Sequence variants of a nanobody against a helix-turn-helix protein

The target is a helix-turn-helix DNA binding domain protein from Caudoviricetes.

Target sequence: MLNLESQQGRKDPQMNTKTISRRELVKSIAATLEIAQWDAASRVTFCSEELELDGTAYTENEAAEIERCIAADLRAGK

Starting nanobody, numbered sequentially rather than by an antibody scheme: QLQLVESGGGLVQPGGSLRLSCEASGFTSTIAIMGWYRQAPGKQRELVAFIFKDMGADYADSVKGRFTISRDNAKNTVYLQMNSLRPEDTAIYYCAAAQRGRGGEYVYWGKGTPVTVSS

Predicted structure:
Amino acid sequence: MLNLESQQGRKDPQMNTKTISRRELVKSIAATLEIAQWDAASRVTFCSEELELDGTAYTENEAAEIERCIAADLRAGK
Amino acid sequence: QLQLVESGGGLVQPGGSLRLSCEASGFTSTIAIMGWYRQAPGKQRELVAFIFKDMGADYADSVKGRFTISRDNAKNTVYLQMNSLRPEDTAIYYCAAAQRGRGGEYVYWGKGTPVTVSS
Repeated sequence: MLNLESQQGRKDPQMNTKTISRRELVKSIAATLEIAQWDAASRVTFCSEELELDGTAYTENEAAEIERCIAADLRAGK
Repeated sequence: QLQLVESGGGLVQPGGSLRLSCEASGFTSTIAIMGWYRQAPGKQRELVAFIFKDMGADYADSVKGRFTISRDNAKNTVYLQMNSLRPEDTAIYYCAAAQRGRGGEYVYWGKGTPVTVSS
């Protein structure tokens, strides 16, 4: 049986450490969405600014918020 | 209304250097991302380098170690220092700027400045 506490209710310490650089996030998003590096960089920049994030490195939670913001922008035709 | 004007292109021998400048006008705030593309005859336009407001930058593999992008936020101006130039760097170089609008992100382009690297 899956331990739901490890998947849902328990924070992973790595989720609170800034381990993902903006450069890494941009490359990841460009690869995932199959878009140009410039486009990914622009989307990360605009979403991170809207979320009031640092903009140079992110926790895993912060990166996920940026990804959700980008996804929402794409669904809205932005 | 919004304009990007490149300068600094020209004819240079292999191994030489050029510094491109691009001044943006008509923008009401500091531009989020500025950069350079280039297009050689018969080829697709390619990204050369881009730079964030905080001066973080990234480069195409073909120019790493030879080109340096920088910007002056007060002047909304981006620069490209091109060293150790090769014939393969011959292209029209275009300044680009990304700015956020109500309908999303917009990309603005300059007219281009030609760079020829030849003996």

All structures and outcomes here are computed predictions rather than measurements, and real binding may differ.

Does Q99→I, in the binder's CDR3, make it less effective at binding the target? No, it is predicted to be about equally effective. The glutamine only grazes target F46, and the isoleucine finds no lasting partner. Next door, binder R100 gains a salt bridge to target D39 and a hydrogen bond to target S42, but also comes near the positive charge of target R43, so gains and costs may cancel. The starting design remains the incumbent, the best design so far.

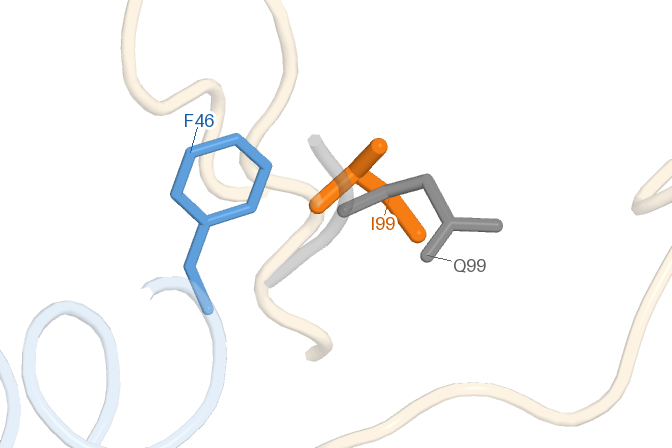
Q99→I near target F46, with the old side chain in gray, the new one in orange and target residues in blue. These views use one predicted model apiece and draw its polar contacts as dashes; the text counts only contacts that most of the models share.

After A96→Y, also in CDR3, does the binder attach better than before? No, it is expected to attach far less well. The small alanine rests against target W38, and with tyrosine there the complex can no longer be placed with confidence. A bulky ring probably takes up room that the tryptophan needs. A96 stays.

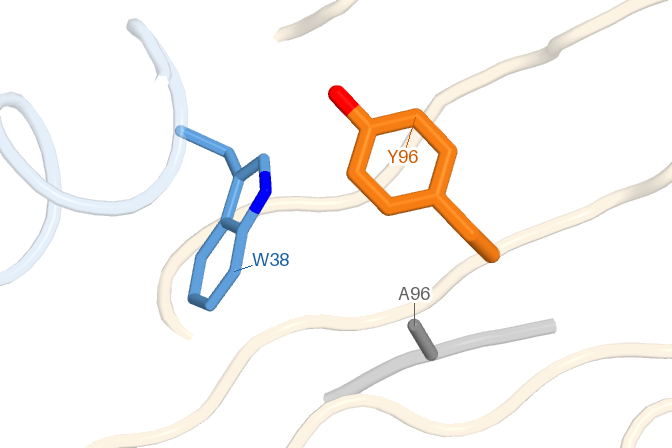
A96→Y beside target W38.

Which binds more strongly, the F52→I/R100→K candidate or the incumbent? The incumbent, by a wide predicted margin. Binder F52, in CDR2, lies against target R22 and A41. Binder R100, in CDR3, leans on target F46, hydrogen bonds to its backbone and forms a salt bridge with target E50. The candidate has no reliable bound arrangement. Isoleucine lacks the flat ring, and lysine keeps the charge without arginine's broad hydrogen-bonding group. Either loss could be responsible, and neither mutation is kept.

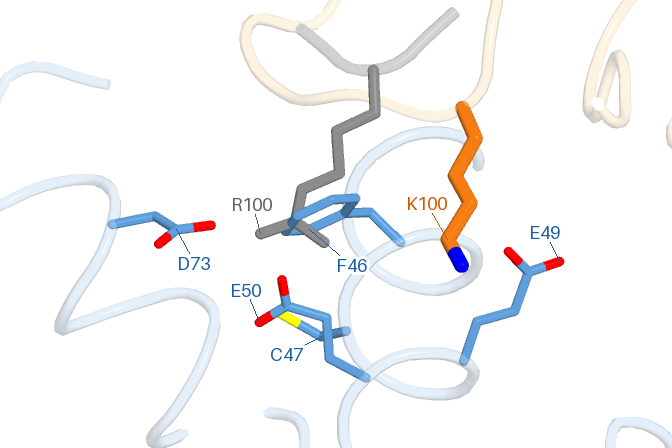
R100→K with target F46, C47, E49, E50 and D73.

In what direction, if any, would I33→T in CDR1 move binding? Sharply downward, in the prediction. The isoleucine nestles against W38, A41 and S42 on a target helix, whereas the threonine version finds no convincing fit. Threonine is similarly branched but smaller and polar, which suggests that this spot needs more hydrocarbon. The incumbent stands.

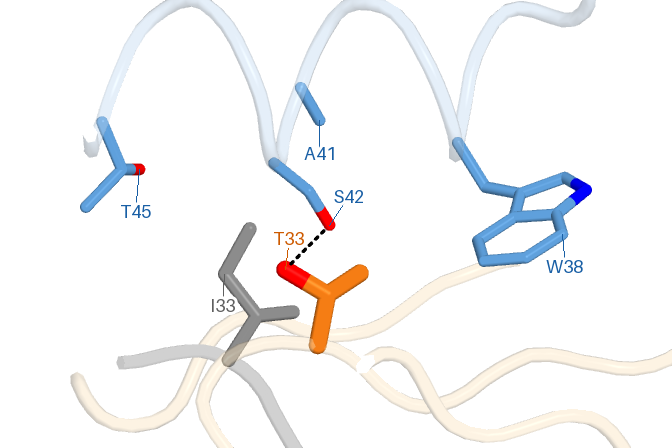
I33→T with target W38, A41, S42 and T45.

How does F50→V/A97→W fare against the target, compared with the incumbent? It is predicted to fare much worse. Binder F50, in CDR2, covers target W38 and A41, while binder A97, in CDR3, only brushes that tryptophan. With both mutated, the binding mode becomes uncertain. Valine may leave a gap, or the new tryptophan may crowd its surroundings; the pair cannot tell us which. Both are dropped.

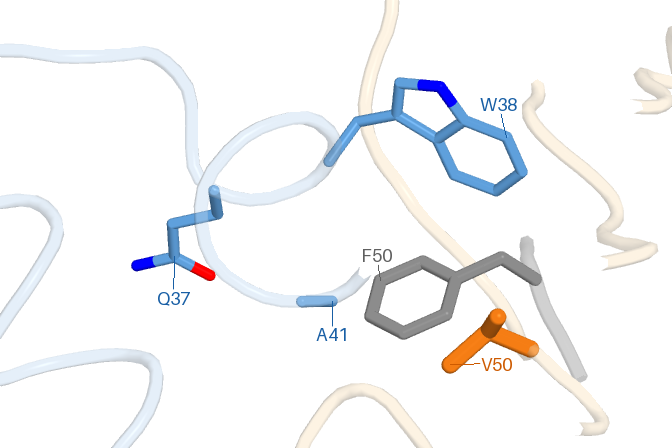
F50→V with target Q37, W38 and A41.

What is the effect of I33→L/V107→D on binding? Strongly positive, as modelled. In CDR1, leucine keeps isoleucine's contacts with target W38, A41 and S42. In CDR3, a valine that hardly reaches target W38 becomes an aspartate that hydrogen bonds to it, a natural match for the indole NH. Elsewhere, binder D58 settles against target R23 and gains a salt bridge to target K27, although binder K64 now brings a like charge near that lysine. The new hydrogen bond is a plausible cause, but leucine's shape may also help. This candidate becomes the incumbent, carrying both mutations forward.

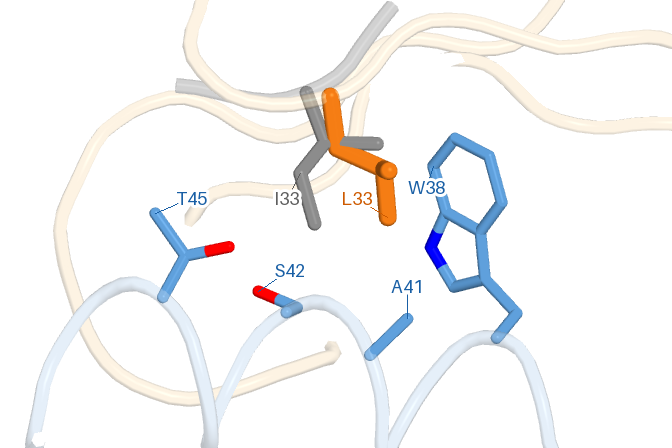
I33→L with target W38, A41, S42 and T45.

Does D54→E, in CDR2, render the binder less effective? Yes, far less effective, according to the prediction. The aspartate forms a salt bridge with target R22, and the glutamate version cannot be positioned reliably. Since the charge is unchanged, the extra methylene presumably upsets the geometry of the bridge or of the loop. D54 is retained.

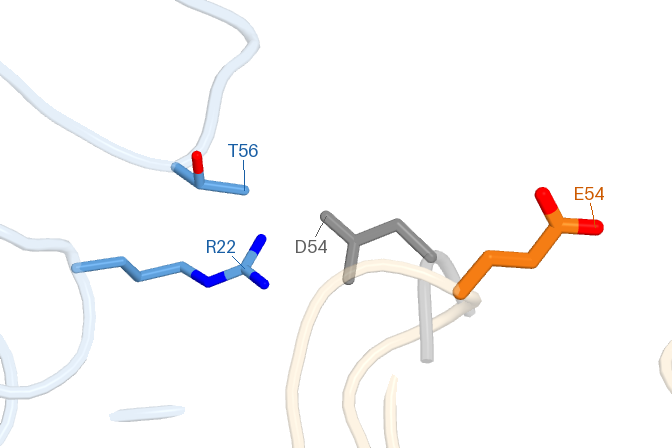
D54→E with target R22 and T56, the candidate overlaid on the earlier design's pose.

Would you say that after D58→Q, in CDR2, the binder attaches better? No, its computed attachment is much poorer. The aspartate lies against target R23 and forms salt bridges with it and with target K27. With glutamine, no trustworthy complex emerges. An amide can still hydrogen bond but is neutral, so this basic patch seems to call for a negative charge. The incumbent is unchanged.

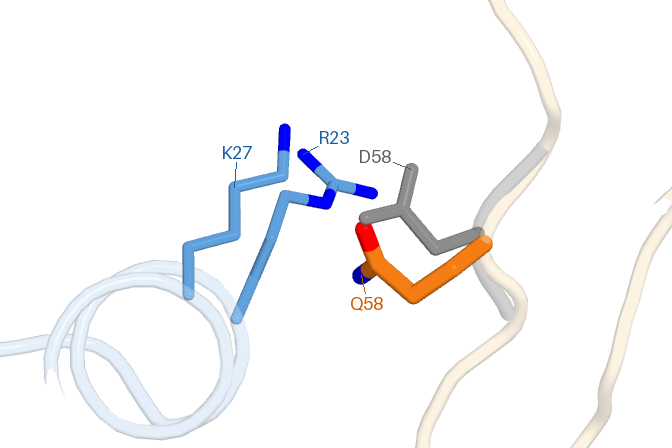
D58→Q with target R23 and K27, the candidate overlaid on the earlier design's pose.

If we rank F50→D/R102→H against the incumbent, which binds more strongly? The incumbent is predicted to be far stronger. Binder F50 presses on target W38 and A41, whereas binder R102, in CDR3, has no persistent contact. How the candidate would sit is unresolved. Putting a charge where an aromatic ring meets a nonpolar surface is the likelier problem, though it is not tested alone. Neither mutation goes forward.

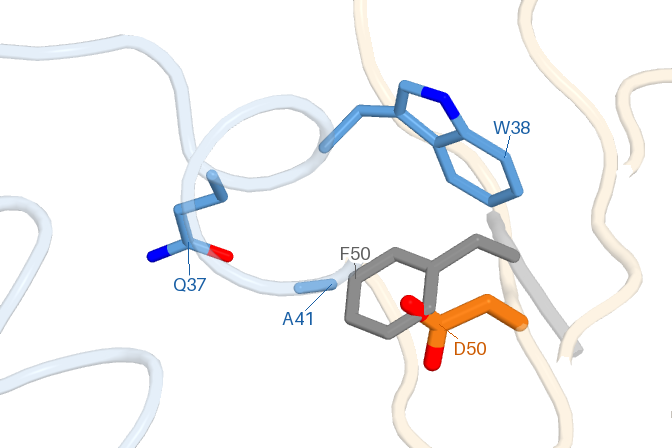
F50→D with target Q37, W38 and A41.

Which way, if at all, would D58→A/R100→N move binding? Steeply downward, as computed. In this incumbent, binder D58 pairs with target R23 and K27, and binder R100 with target E49. Both replacements are shorter and uncharged, and the candidate has no well-defined place on the target. Lost charge pairing is a reasonable explanation, but we cannot divide the blame. Both are discarded.

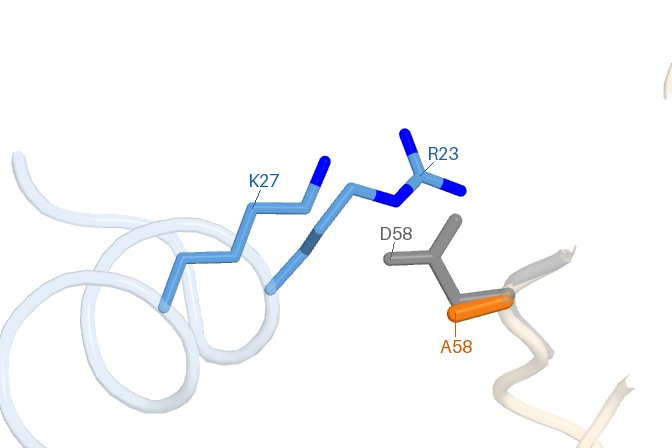
D58→A with target R23 and K27, the candidate overlaid on the earlier design's pose.

How does M34→H in CDR1 fare beside the incumbent? Far worse, the prediction says. The methionine scarcely meets target W38, yet histidine leaves the whole complex in doubt, so the contacts do not explain the result. This position usually points into a nanobody's core, where a polar ring might disturb the support for CDR1. M34 stays.

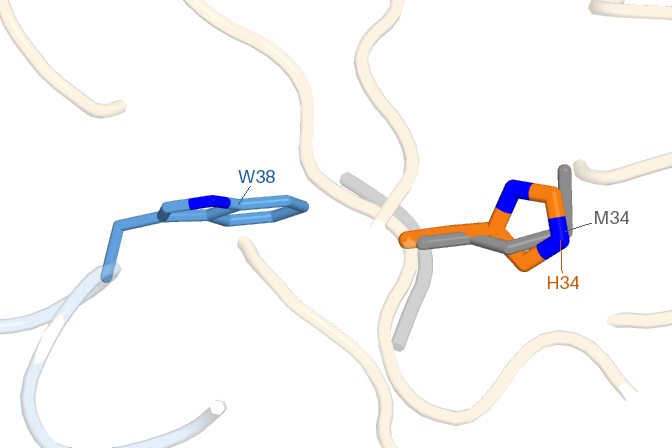
M34→H with target W38, the candidate overlaid on the earlier design's pose.

What is the predicted effect of E105→I, in CDR3? Positive. Although the glutamate touches target F46 in the starting design, it has no stable partner in the incumbent. Isoleucine tucks against target S42, R43 and F46, and binder R100 regains its hydrogen bond to the backbone of that phenylalanine. A nonpolar side chain appears to suit the aromatic ring and the hydrocarbon stem of the target's arginine. E105→I joins the incumbent.

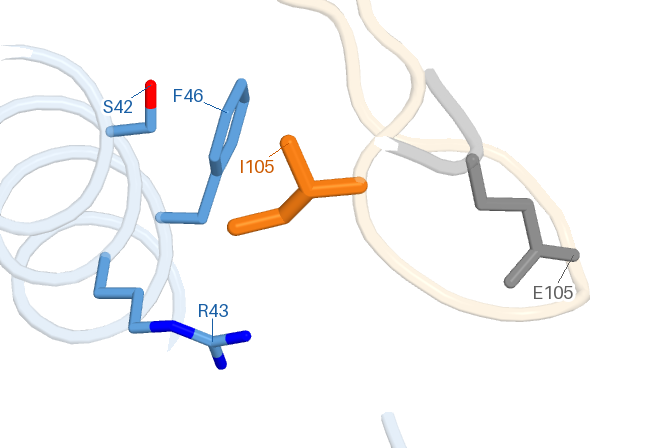
E105→I with target S42, R43 and F46, the old binder overlaid on the new pose.

Does G35→S/Q99→L leave the binder less effective? Yes, it is expected to be much less effective. Binder G35, in CDR1, makes only glancing contact with target W38, as binder Q99 does with target F46, and the candidate yields no credible docking. Isoleucine was tolerated at binder position 99 in the starting design, so suspicion falls on the serine, which may crowd the space around the target's tryptophan. That remains an inference, and both mutations are set aside.

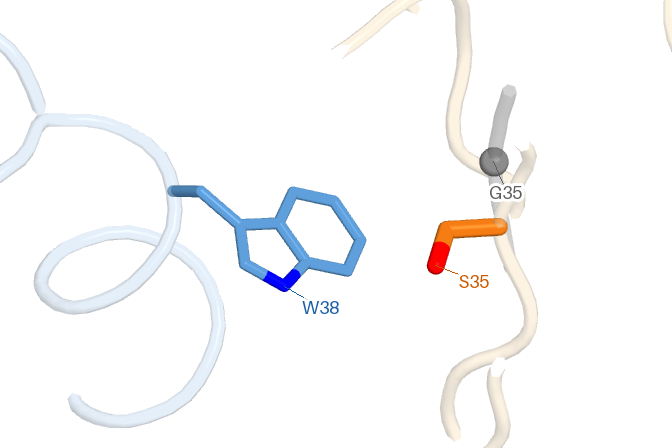
G35→S beside target W38.

After L33→S, does the binder attach better than before? No, it is modelled as attaching far less well. The CDR1 leucine fits against target W38, A41 and S42, and with serine the binder's placement becomes unreliable. Recall threonine at the same position: both small polar residues do badly where isoleucine and leucine serve, pointing to a need for nonpolar bulk. L33 is kept.

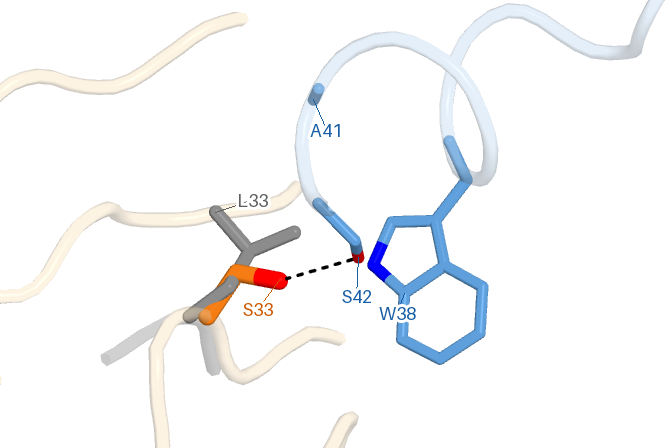
L33→S with target W38, A41 and S42.

Between A32→G/G56→E and the incumbent, which binds more strongly? The candidate appears stronger in the prediction. In CDR2, a glycine that just skims target R22 becomes a glutamate that forms salt bridges with target R22 and R23 and lies against the latter and target T56. Binder D58, meanwhile, gives up its bridge to target R23. In CDR1, trimming alanine to glycine trades packing against target F46 for faint contact with target T45 and F46. The added acid seems the likelier source of the gain, though neither mutation is isolated. Both enter the incumbent.

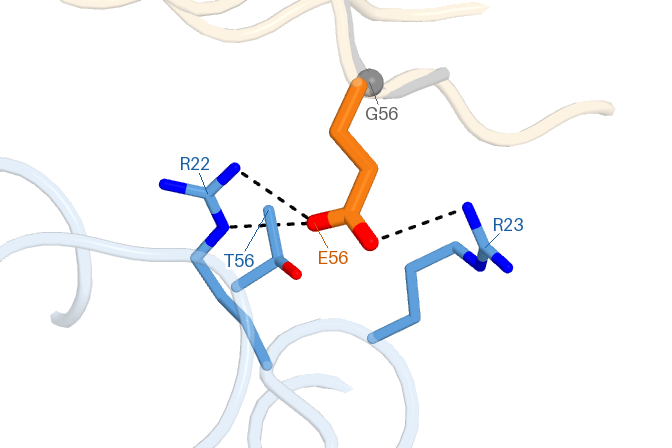
G56→E with target R22, R23 and T56.

In what direction, if any, does E56→S/A97→L shift binding? Downward, as predicted. Serine loses the glutamate's salt bridges and only grazes target R22 and T56. Binder D58 recovers its bridge to target R23 but lets go of target K27. In CDR3, leucine has as little contact with target W38 as alanine did. The missing acid probably accounts for the decline, although a cost from the larger leucine cannot be excluded. The incumbent stands.

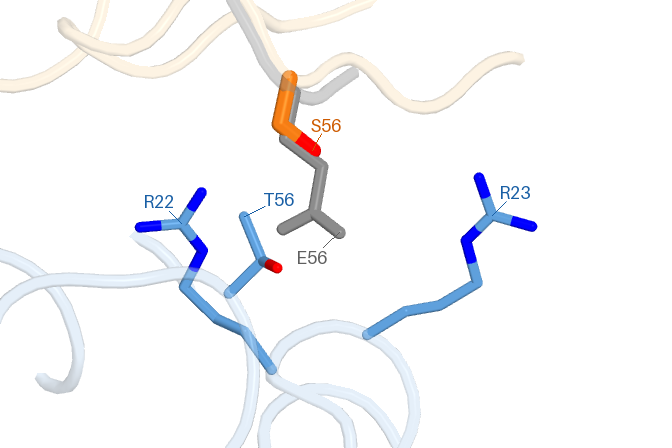
E56→S with target R22, R23 and T56.

The best design of the series therefore carries A32→G/I33→L/G56→E/E105→I/V107→D. It is predicted to bind far better than the starting nanobody, and its interface is modelled with confidence.

Final sequence: QLQLVESGGGLVQPGGSLRLSCEASGFTSTIGLMGWYRQAPGKQRELVAFIFKDMEADYADSVKGRFTISRDNAKNTVYLQMNSLRPEDTAIYYCAAAQRGRGGIYDYWGKGTPVTVSS

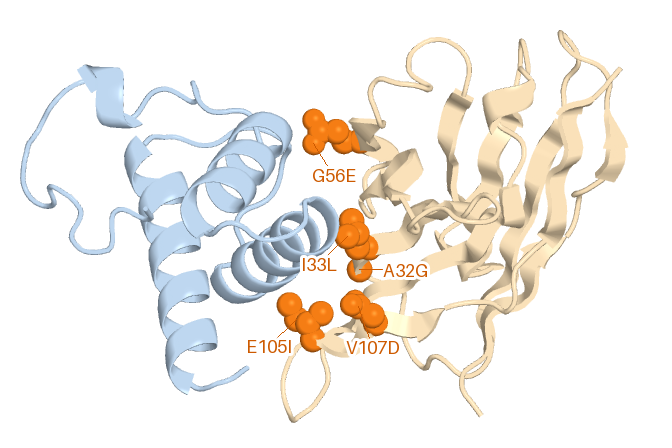
The whole final complex, with the target in pale blue, the binder in pale orange and the side chains that differ from the start as orange spheres.

So what does this target want from a binder? The predictions favor a snug, mostly nonpolar pocket around target W38, built from binder L33, Y37, L47, F50, A96 and A98, with binder D107 offering a hydrogen bond. Binder position 33 does best with a sizeable aliphatic side chain, 96 with a small one, and 50 probably with an aromatic ring.

Opposite target R22, R23 and K27, they favor an acidic CDR2, with aspartate at 54 and 58 and probably glutamate at 56. Around target F46, they favor a nonpolar residue at binder position 105, while binder K53 and R100 supply positive charges for target E49 and E50.

The predictions argue against small polar residues at binder position 33, a bulky ring at 96, a longer acid at 54 and a neutral residue at 58. They also counsel care with binder M34 and possibly G35, where having little contact with the target does not make a position free to change.